The target was an HTH HARE-type domain-containing protein from Mycoplasmatota.

Target sequence: MTTKTMLDIAIATVSQDPSKEYSFYDIFDKVEEELKDSWVEKFVTPTTTYDKIRETKMGELHRLLTVDKRFEWVPAQNKWVARNI

Starting binder sequence: SSGLSEEEMERYAAIALEGFLKVLKQPDWQKLSMDEAQKFLNKVMKKYKLTESEKQLIDFVMMMLFDREKRQGGKKSAEEFFNILVEFAAQQ

Folding the sequences together gives this model.
Amino acid sequence: MTTKTMLDIAIATVSQDPSKEYSFYDIFDKVEEELKDSWVEKFVTPTTTYDKIRETKMGELHRLLTVDKRFEWVPAQNKWVARNI
Amino acid sequence: SSGLSEEEMERYAAIALEGFLKVLKQPDWQKLSMDEAQKFLNKVMKKYKLTESEKQLIDFVMMMLFDREKRQGGKKSAEEFFNILVEFAAQQ
Repeated sequence: MTTKTMLDIAIATVSQDPSKEYSFYDIFDKVEEELKDSWVEKFVTPTTTYDKIRETKMGELHRLLTVDKRFEWVPAQNKWVARNI
Repeated sequence: SSGLSEEEMERYAAIALEGFLKVLKQPDWQKLSMDEAQKFLNKVMKKYKLTESEKQLIDFVMMMLFDREKRQGGKKSAEEFFNILVEFAAQQ
């Protein structure tokens, strides 16, 4: 069984339509939709709320988008696009 | 290693805060999409000479502030927004 990572989901999202620009939230909403149950199970405790975990995951996604060359930031639009190759 | 000085962080926080406050002044701001909120930030950022990397960081900080405000609601101060930026920089 293959478990999707945040990176797998992000790449899949921006690759759906290579001509489309995706906002951070277009990508994060998909990541959250697929991984939320796992995050709740693994990281939420009586002292650590889901909202705090979610913010941490937003930071993780942002870092992945900025360091992985398969994503390109489009400054004029504040959006991300797939960079193939 | 830290890539941001305290002065740079303070500047970026101030720009993000200005954009964020413009969003909060809109009627029914809680119904705004992130794309709509980013339009206000873009207007704020045009006043400043920013690199692409600076725009990317400021945009992300504003988005986190806006998301937190939608989820928690309530009063925000400039001091609290600066503290959020410091926390974010410490995670980098």

All structures and effects described here were computed, and none was confirmed by experiment.

The first mutant combined M34Q and D35N in the binder's second helix with F60A in its third. M34 had rested on target Y25, D35 had paired with target K79, and F60 had lain against target F24, M58, G59 and H62. The mutant was predicted to bind far more weakly, with no reliable docking arrangement. Losing the broadly packed phenyl ring was a plausible cause, although the substitutions were not separated.

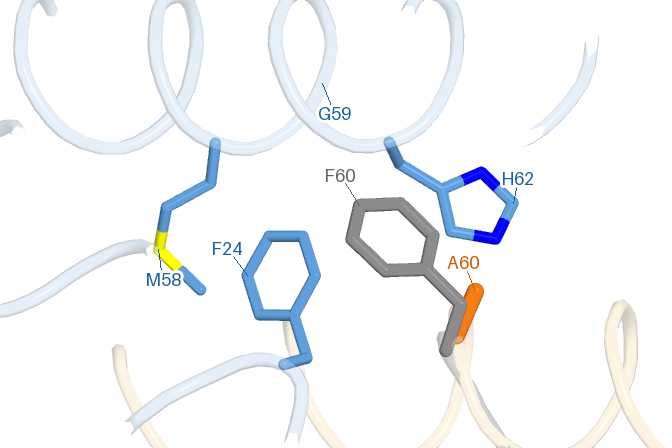
F60A laid onto the starting pose beside target F24, M58, G59 and H62, with the old side chain gray, the new one orange and target residues blue. The close-ups each come from a single predicted structure, whose polar contacts are dashed; only those that persist from model to model count as bonds in the text.

Q56A shortened a third-helix glutamine that lay against target T66, W73 and W80. This alone was predicted to weaken binding greatly, leaving the binder's placement uncertain. Alanine was probably too small to fill the space beside the tryptophans.

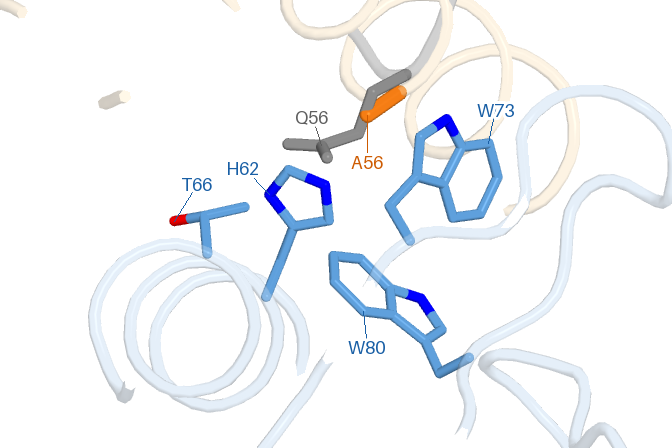
Q56A with target H62, T66, W73 and W80.

D35E, Q38E and A89L came next. Binder D35 had paired with target K79 and Q38 had touched target N78, while fourth-helix A89 had no lasting target contact. Together they were predicted to strengthen binding, and the mutant became the working design. Both glutamates kept their predecessors' contacts, and L89 stayed off the target. Binder Q56 gained a hydrogen bond to target T66, while D59 lost its packing on target W73. No single substitution could be credited.

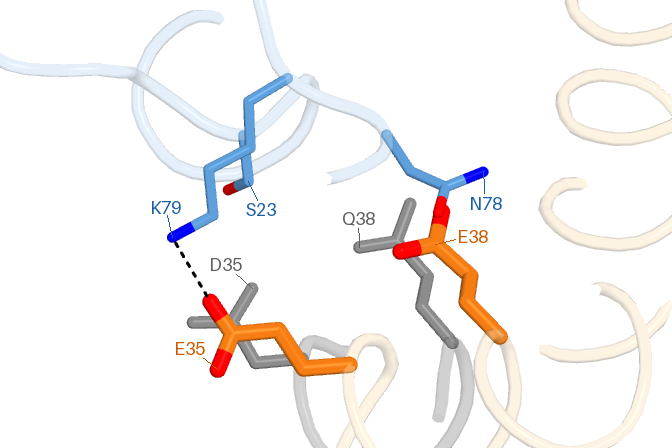
Q38E and D35E with target S23, N78 and K79.

E35A, E52A and M64L altered the binder's salt bridge to target K79 and its third-helix contacts with target P75 (from E52) and E55 and M58 (from M64). Predicted binding was much weaker. A35 lost contact, A52 touched target W73 instead, and L64 retained only target M58. Binder N42 and Q56 also lost hydrogen bonds to target N78 and T66, suggesting that the disturbance had spread.

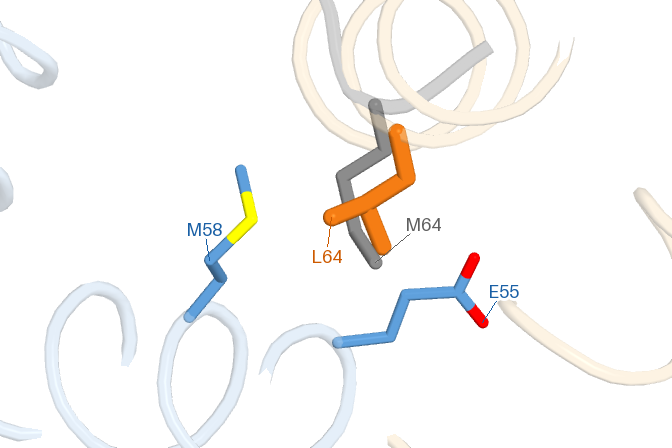
M64L with target E55 and M58.

E52T alone replaced the binder glutamate beside P75, a target loop residue. It was predicted to tighten binding and was carried forward. Threonine only grazed target W73 and P75, but binder K55 and D59 now packed on W73, and D67 on target M58. The compact side chain may have let the helix settle more favorably.

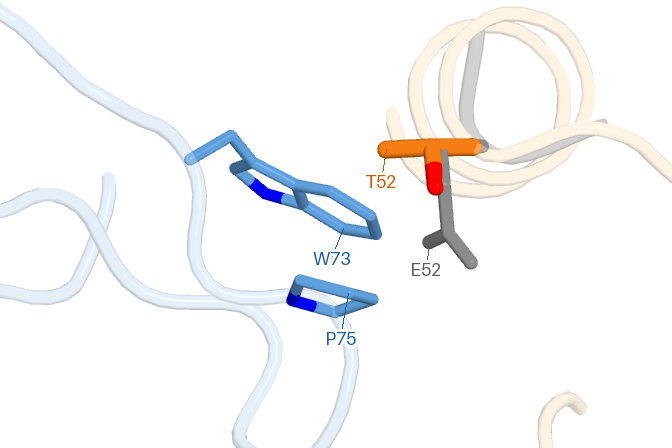
E52T with target W73 and P75.

N42H and R71E changed a second-helix asparagine that hydrogen-bonded to target N78 and a third-helix arginine that paired with target D51 and E55, close to R54. The pair was predicted to weaken binding severely, and no dependable complex emerged. A glutamate facing those acids would probably be repelled, though the histidine may also have contributed.

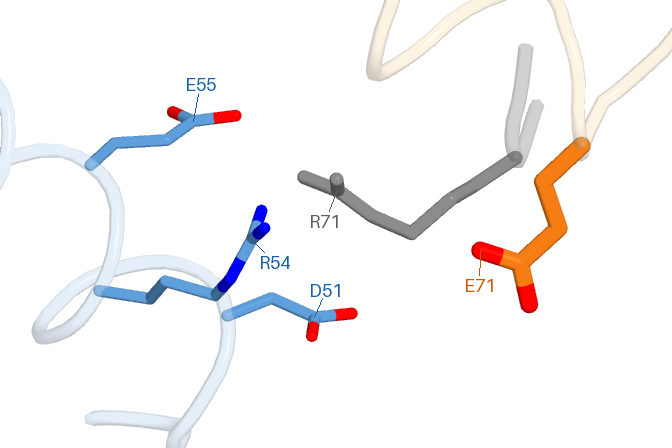
R71E with target D51, R54 and E55.

F88R replaced a fourth-helix phenylalanine that scarcely reached target E55. The mutant was predicted to bind much more weakly. Arginine formed a salt bridge with E55, but binder N42 and Q56 lost hydrogen bonds to target N78 and T66, and K55 left target W73. The phenylalanine may have supported the binder's own packing, a role that a new charge pair could not replace.

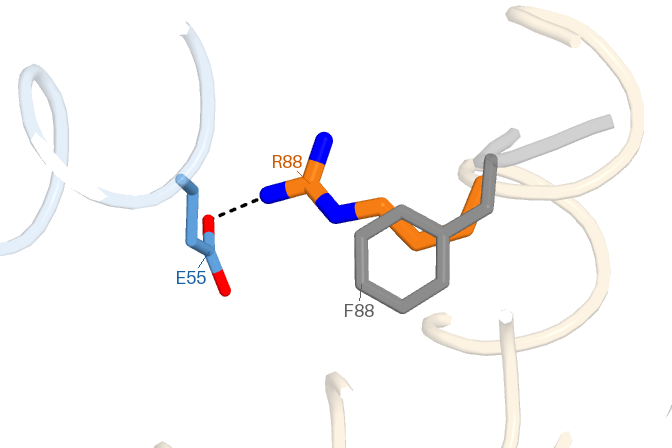
F88R with target E55.

M62F and F81Y changed residues in the binder's third and fourth helices, neither in steady contact with the target. Tighter binding was predicted, and this became the working design. The new rings also stayed off the target, yet binder Q56 gained a hydrogen bond to target H62, and M64 replaced D67 against target M58. Any benefit was presumably indirect, perhaps through the packing of the binder's helices.

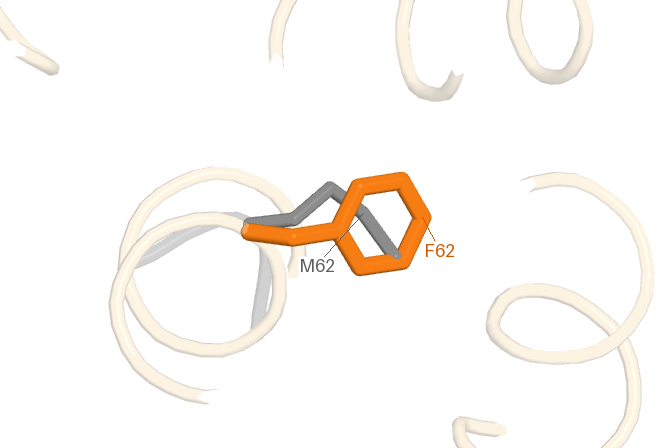
M62F, with no target residue near enough to be drawn.

E38Q, Q56A and D59N were then combined. Binder E38 had touched target N78, Q56 had hydrogen-bonded to target H62 and T66 beside W73 and W80, and D59 had touched W73 and hydrogen-bonded to N78. The set was predicted to weaken binding. Q38 kept its contact, but A56 and N59 retained only target W73, so the lost hydrogen bonds were a likely cause. The penalty was milder than for Q56A alone in the starting design, for reasons the contacts did not reveal.

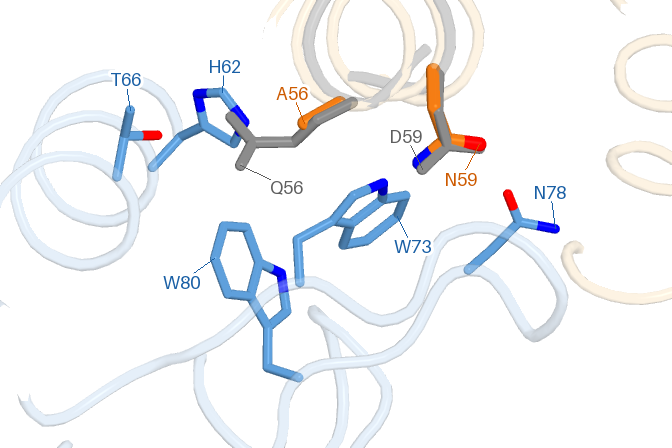
Q56A and D59N with target H62, T66, W73, N78 and W80.

K55I, D59H and R68H all lay in the third helix, where K55 and D59 had touched target W73, D59 had bonded to target N78, and R68 had paired with target E55. A large loss of affinity was predicted. I55 kept W73 and H59 kept N78, but H68 hardly reached E55, and binder N42 and Q56 lost hydrogen bonds. Histidine, shorter than arginine and mostly uncharged, was probably a poor partner for the glutamate.

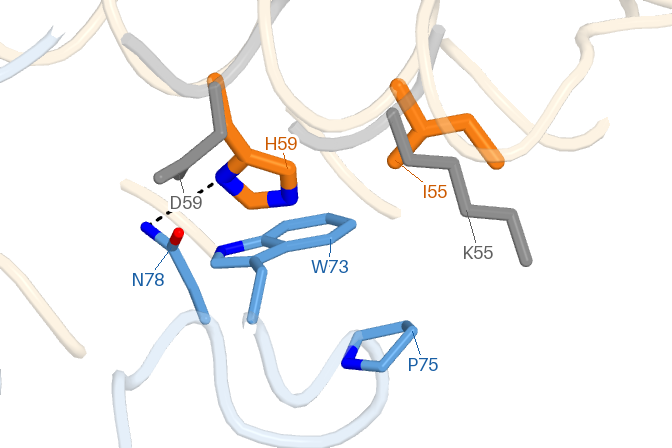
D59H and K55I with target W73, P75 and N78.

E38A and T52R replaced binder residues that touched target N78 and grazed target W73 and P75, respectively. This mutant was predicted to bind far more weakly. R52 packed on W73 and hydrogen-bonded to its backbone, but A38 lost contact, N42 released target N78, and Q56 lost its bond to target H62 and its packing on W80. The new contacts apparently failed to offset those losses.

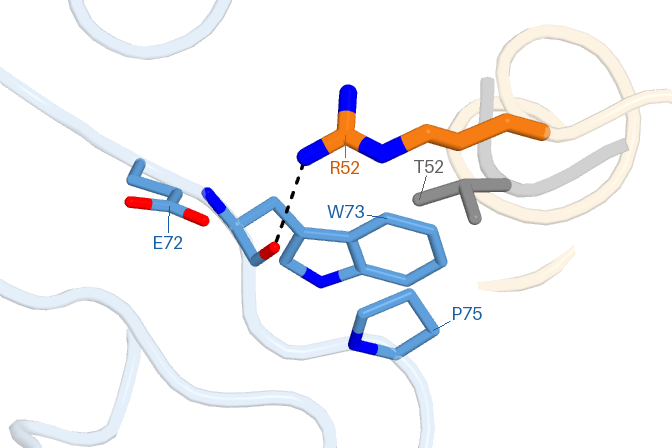
T52R with target E72, W73 and P75.

Q56G, M63L and F88L changed the binder's hydrogen-bonding glutamine, a third-helix methionine lying on target F24 and Y25, and the phenylalanine near target E55. Predicted binding weakened sharply, with no trustworthy placement on the target. Glycine removed the glutamine's side chain and tends to destabilize helices, making it a likely contributor.

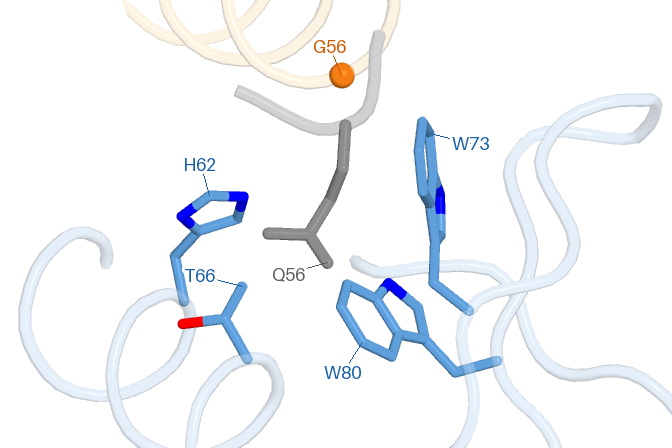
Q56G with target H62, T66, W73 and W80.

T52F and Q56M placed hydrophobic side chains where threonine had brushed target W73 and P75 and glutamine had bonded to target H62 and T66. The combination was predicted to bind more weakly. F52 packed on W73 and P75, and M56 on target T66, W73 and W80, but the glutamine's hydrogen bonds were gone, as was one from binder Q92 to H62. Bulk alone seemed insufficient at this partly polar site.

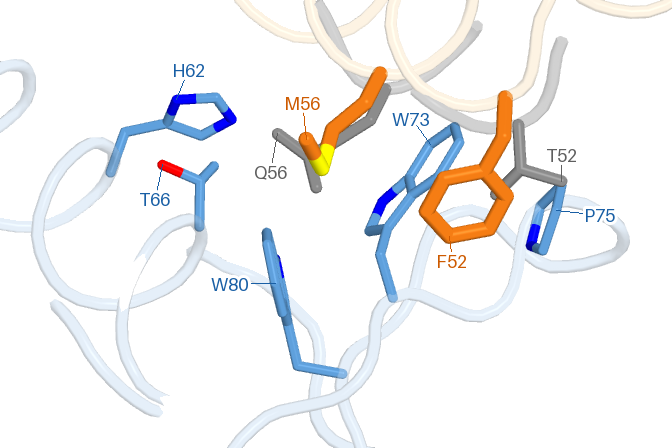
Q56M and T52F with target H62, T66, W73, P75 and W80.

M63E, D67N and R68S followed. Binder M63 had covered target F24 and Y25, D67 had hydrogen-bonded to Y25 and paired with target R54, and R68 had paired with target E55. They were predicted to weaken binding greatly. E63 bonded to target N78 but left F24, N67 merely packed on Y25, and S68 scarcely reached E55. Removing salt bridges while placing a charge beside aromatic rings probably contributed.

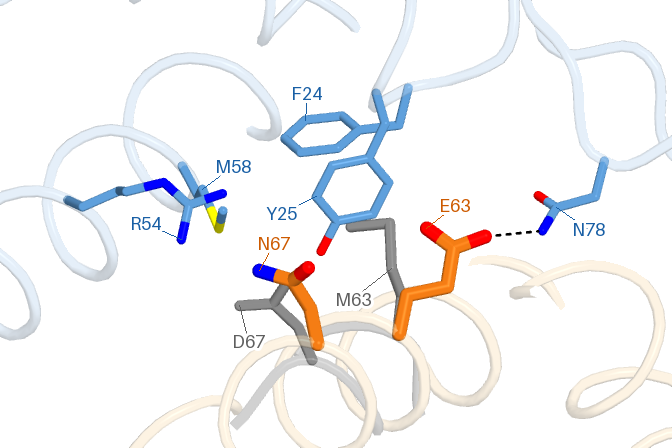
M63E and D67N with target F24, Y25, R54, M58 and N78.

Q56S and F60L shrank the binder glutamine beside the target tryptophans and the phenylalanine spanning target F24, M58, G59 and H62. Much weaker binding was predicted. Serine still bonded to H62 and touched target W73 but lost T66 and W80, while leucine retained only H62. Both side chains appeared too small to cover their sites.

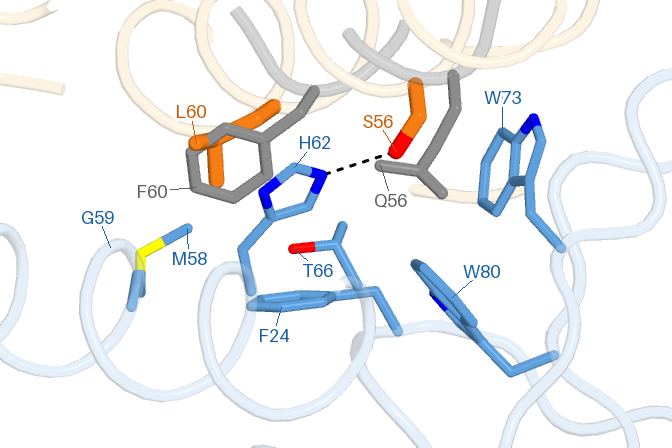
Q56S and F60L with target F24, M58, G59, H62, T66, W73 and W80.

D59S, D67N and R68Y removed binder charges that had engaged target N78, R54 and E55, respectively. The mutant was predicted to bind far more weakly and could not be placed with confidence. Loss of charge pairing was a reasonable explanation, though no substitution was isolated.

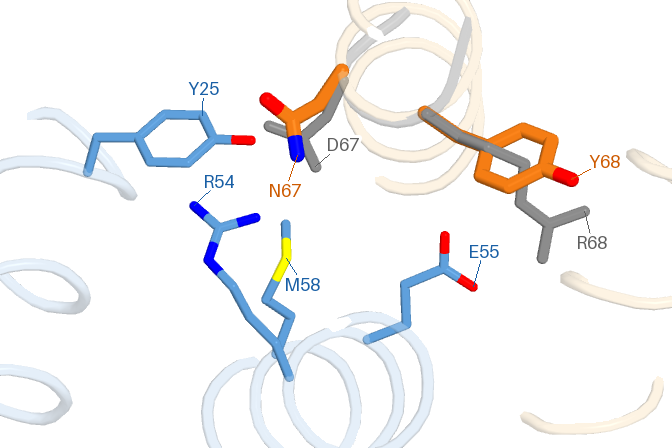
D67N and R68Y laid onto the working design's pose beside target Y25, R54, E55 and M58.

D67E lengthened the binder acid that engaged target Y25 and R54, and Q92L replaced the terminal glutamine that hydrogen-bonded to target H62. Together they were predicted to weaken binding substantially. E67 preserved the aspartate's interactions, L92 only packed on H62, and binder M64 left target M58. The lost hydrogen bond or a shift caused by the longer acid might have mattered, but the contacts did not explain so large an effect.

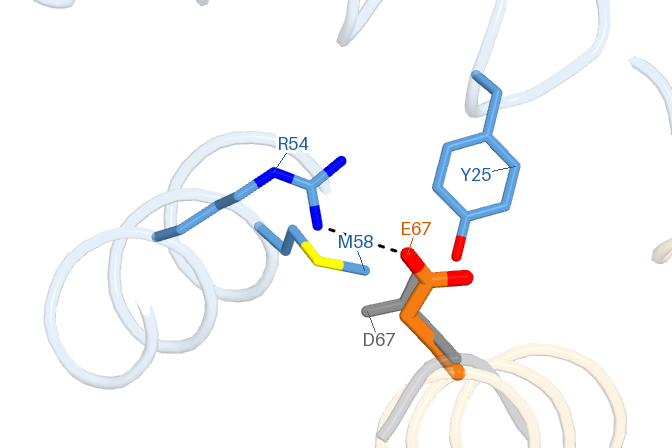
D67E with target Y25, R54 and M58.

N42S, M63P and R68Y changed the binder's partners for target N78, for F24 and Y25, and for E55, respectively. A steep fall in affinity was predicted, with no reliable bound arrangement. Proline probably distorted the main contacting helix, while tyrosine could not reproduce the salt bridge.

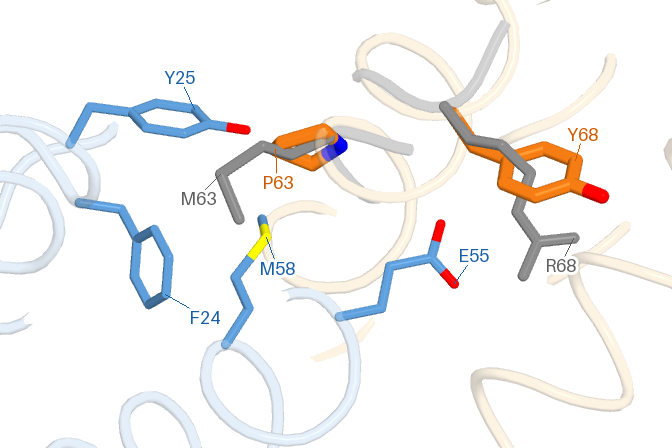
M63P and R68Y laid onto the working design's pose beside target F24, Y25, E55 and M58.

D67W and Q92T again replaced the binder's partners for target Y25 and R54 and for target H62. This pair was predicted to bind much more weakly. W67 packed on target Y25 and M58 without the aspartate's hydrogen bond or salt bridge, and T92 made a backbone hydrogen bond to target R63 instead. Binder N42 and Q56 also lost hydrogen bonds, suggesting that aromatic packing did not make up for the polar losses.

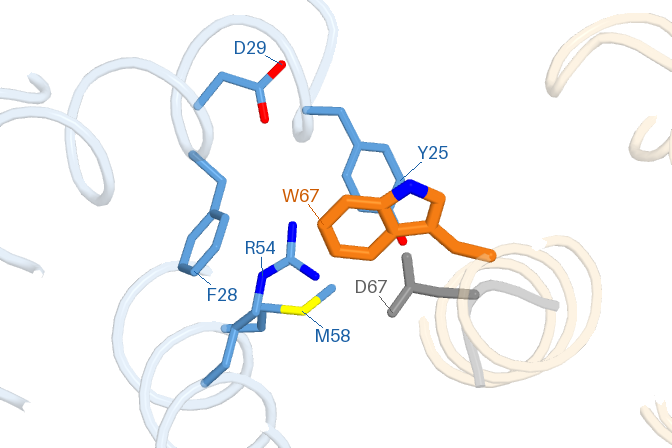
D67W with target Y25, F28, D29, R54 and M58.

The best design carried D35E, Q38E, E52T, M62F, F81Y and A89L. It had a confidently modelled interface and was predicted to bind far more tightly than the starting design.

Final binder sequence: SSGLSEEEMERYAAIALEGFLKVLKQPDWQKLSMEEAEKFLNKVMKKYKLTTSEKQLIDFVFMMLFDREKRQGGKKSAEEYFNILVEFLAQQ

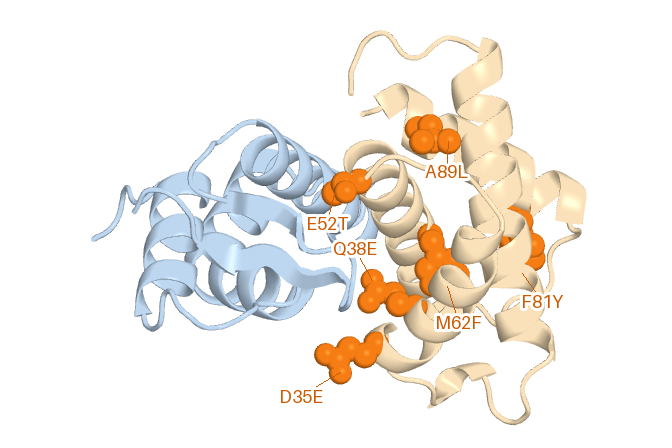
The final complex, with the target pale blue, the binder pale orange and side chains that differ from the start as orange spheres.

The predictions favored an intact third helix carrying most of the interface. At binder position 56 they favored glutamine, long enough to pack on target W73 and W80 and polar enough to bond to H62 and T66. Binder F60, M63 and M64 supplied large hydrophobic side chains over target F24, Y25 and M58, assisted by second-helix M34. Around them, the favored pattern was polar: binder N42 and D59 bonding to target N78, Q92 to target H62, D67 pairing with target R54, and R68 and R71 facing the target's acidic D51 and E55 patch. A compact threonine suited binder position 52, and phenylalanine was preferred to arginine at 88.

The predictions disfavored shrinking binder residues 56 and 60, removing or reversing the charges at 67, 68 and 71, and putting glycine or proline into the contacting helix, although most of this evidence came from combined substitutions. They favored preserving the existing hydrogen bonds and salt bridges, with adjustments at the edge of the interface or away from it.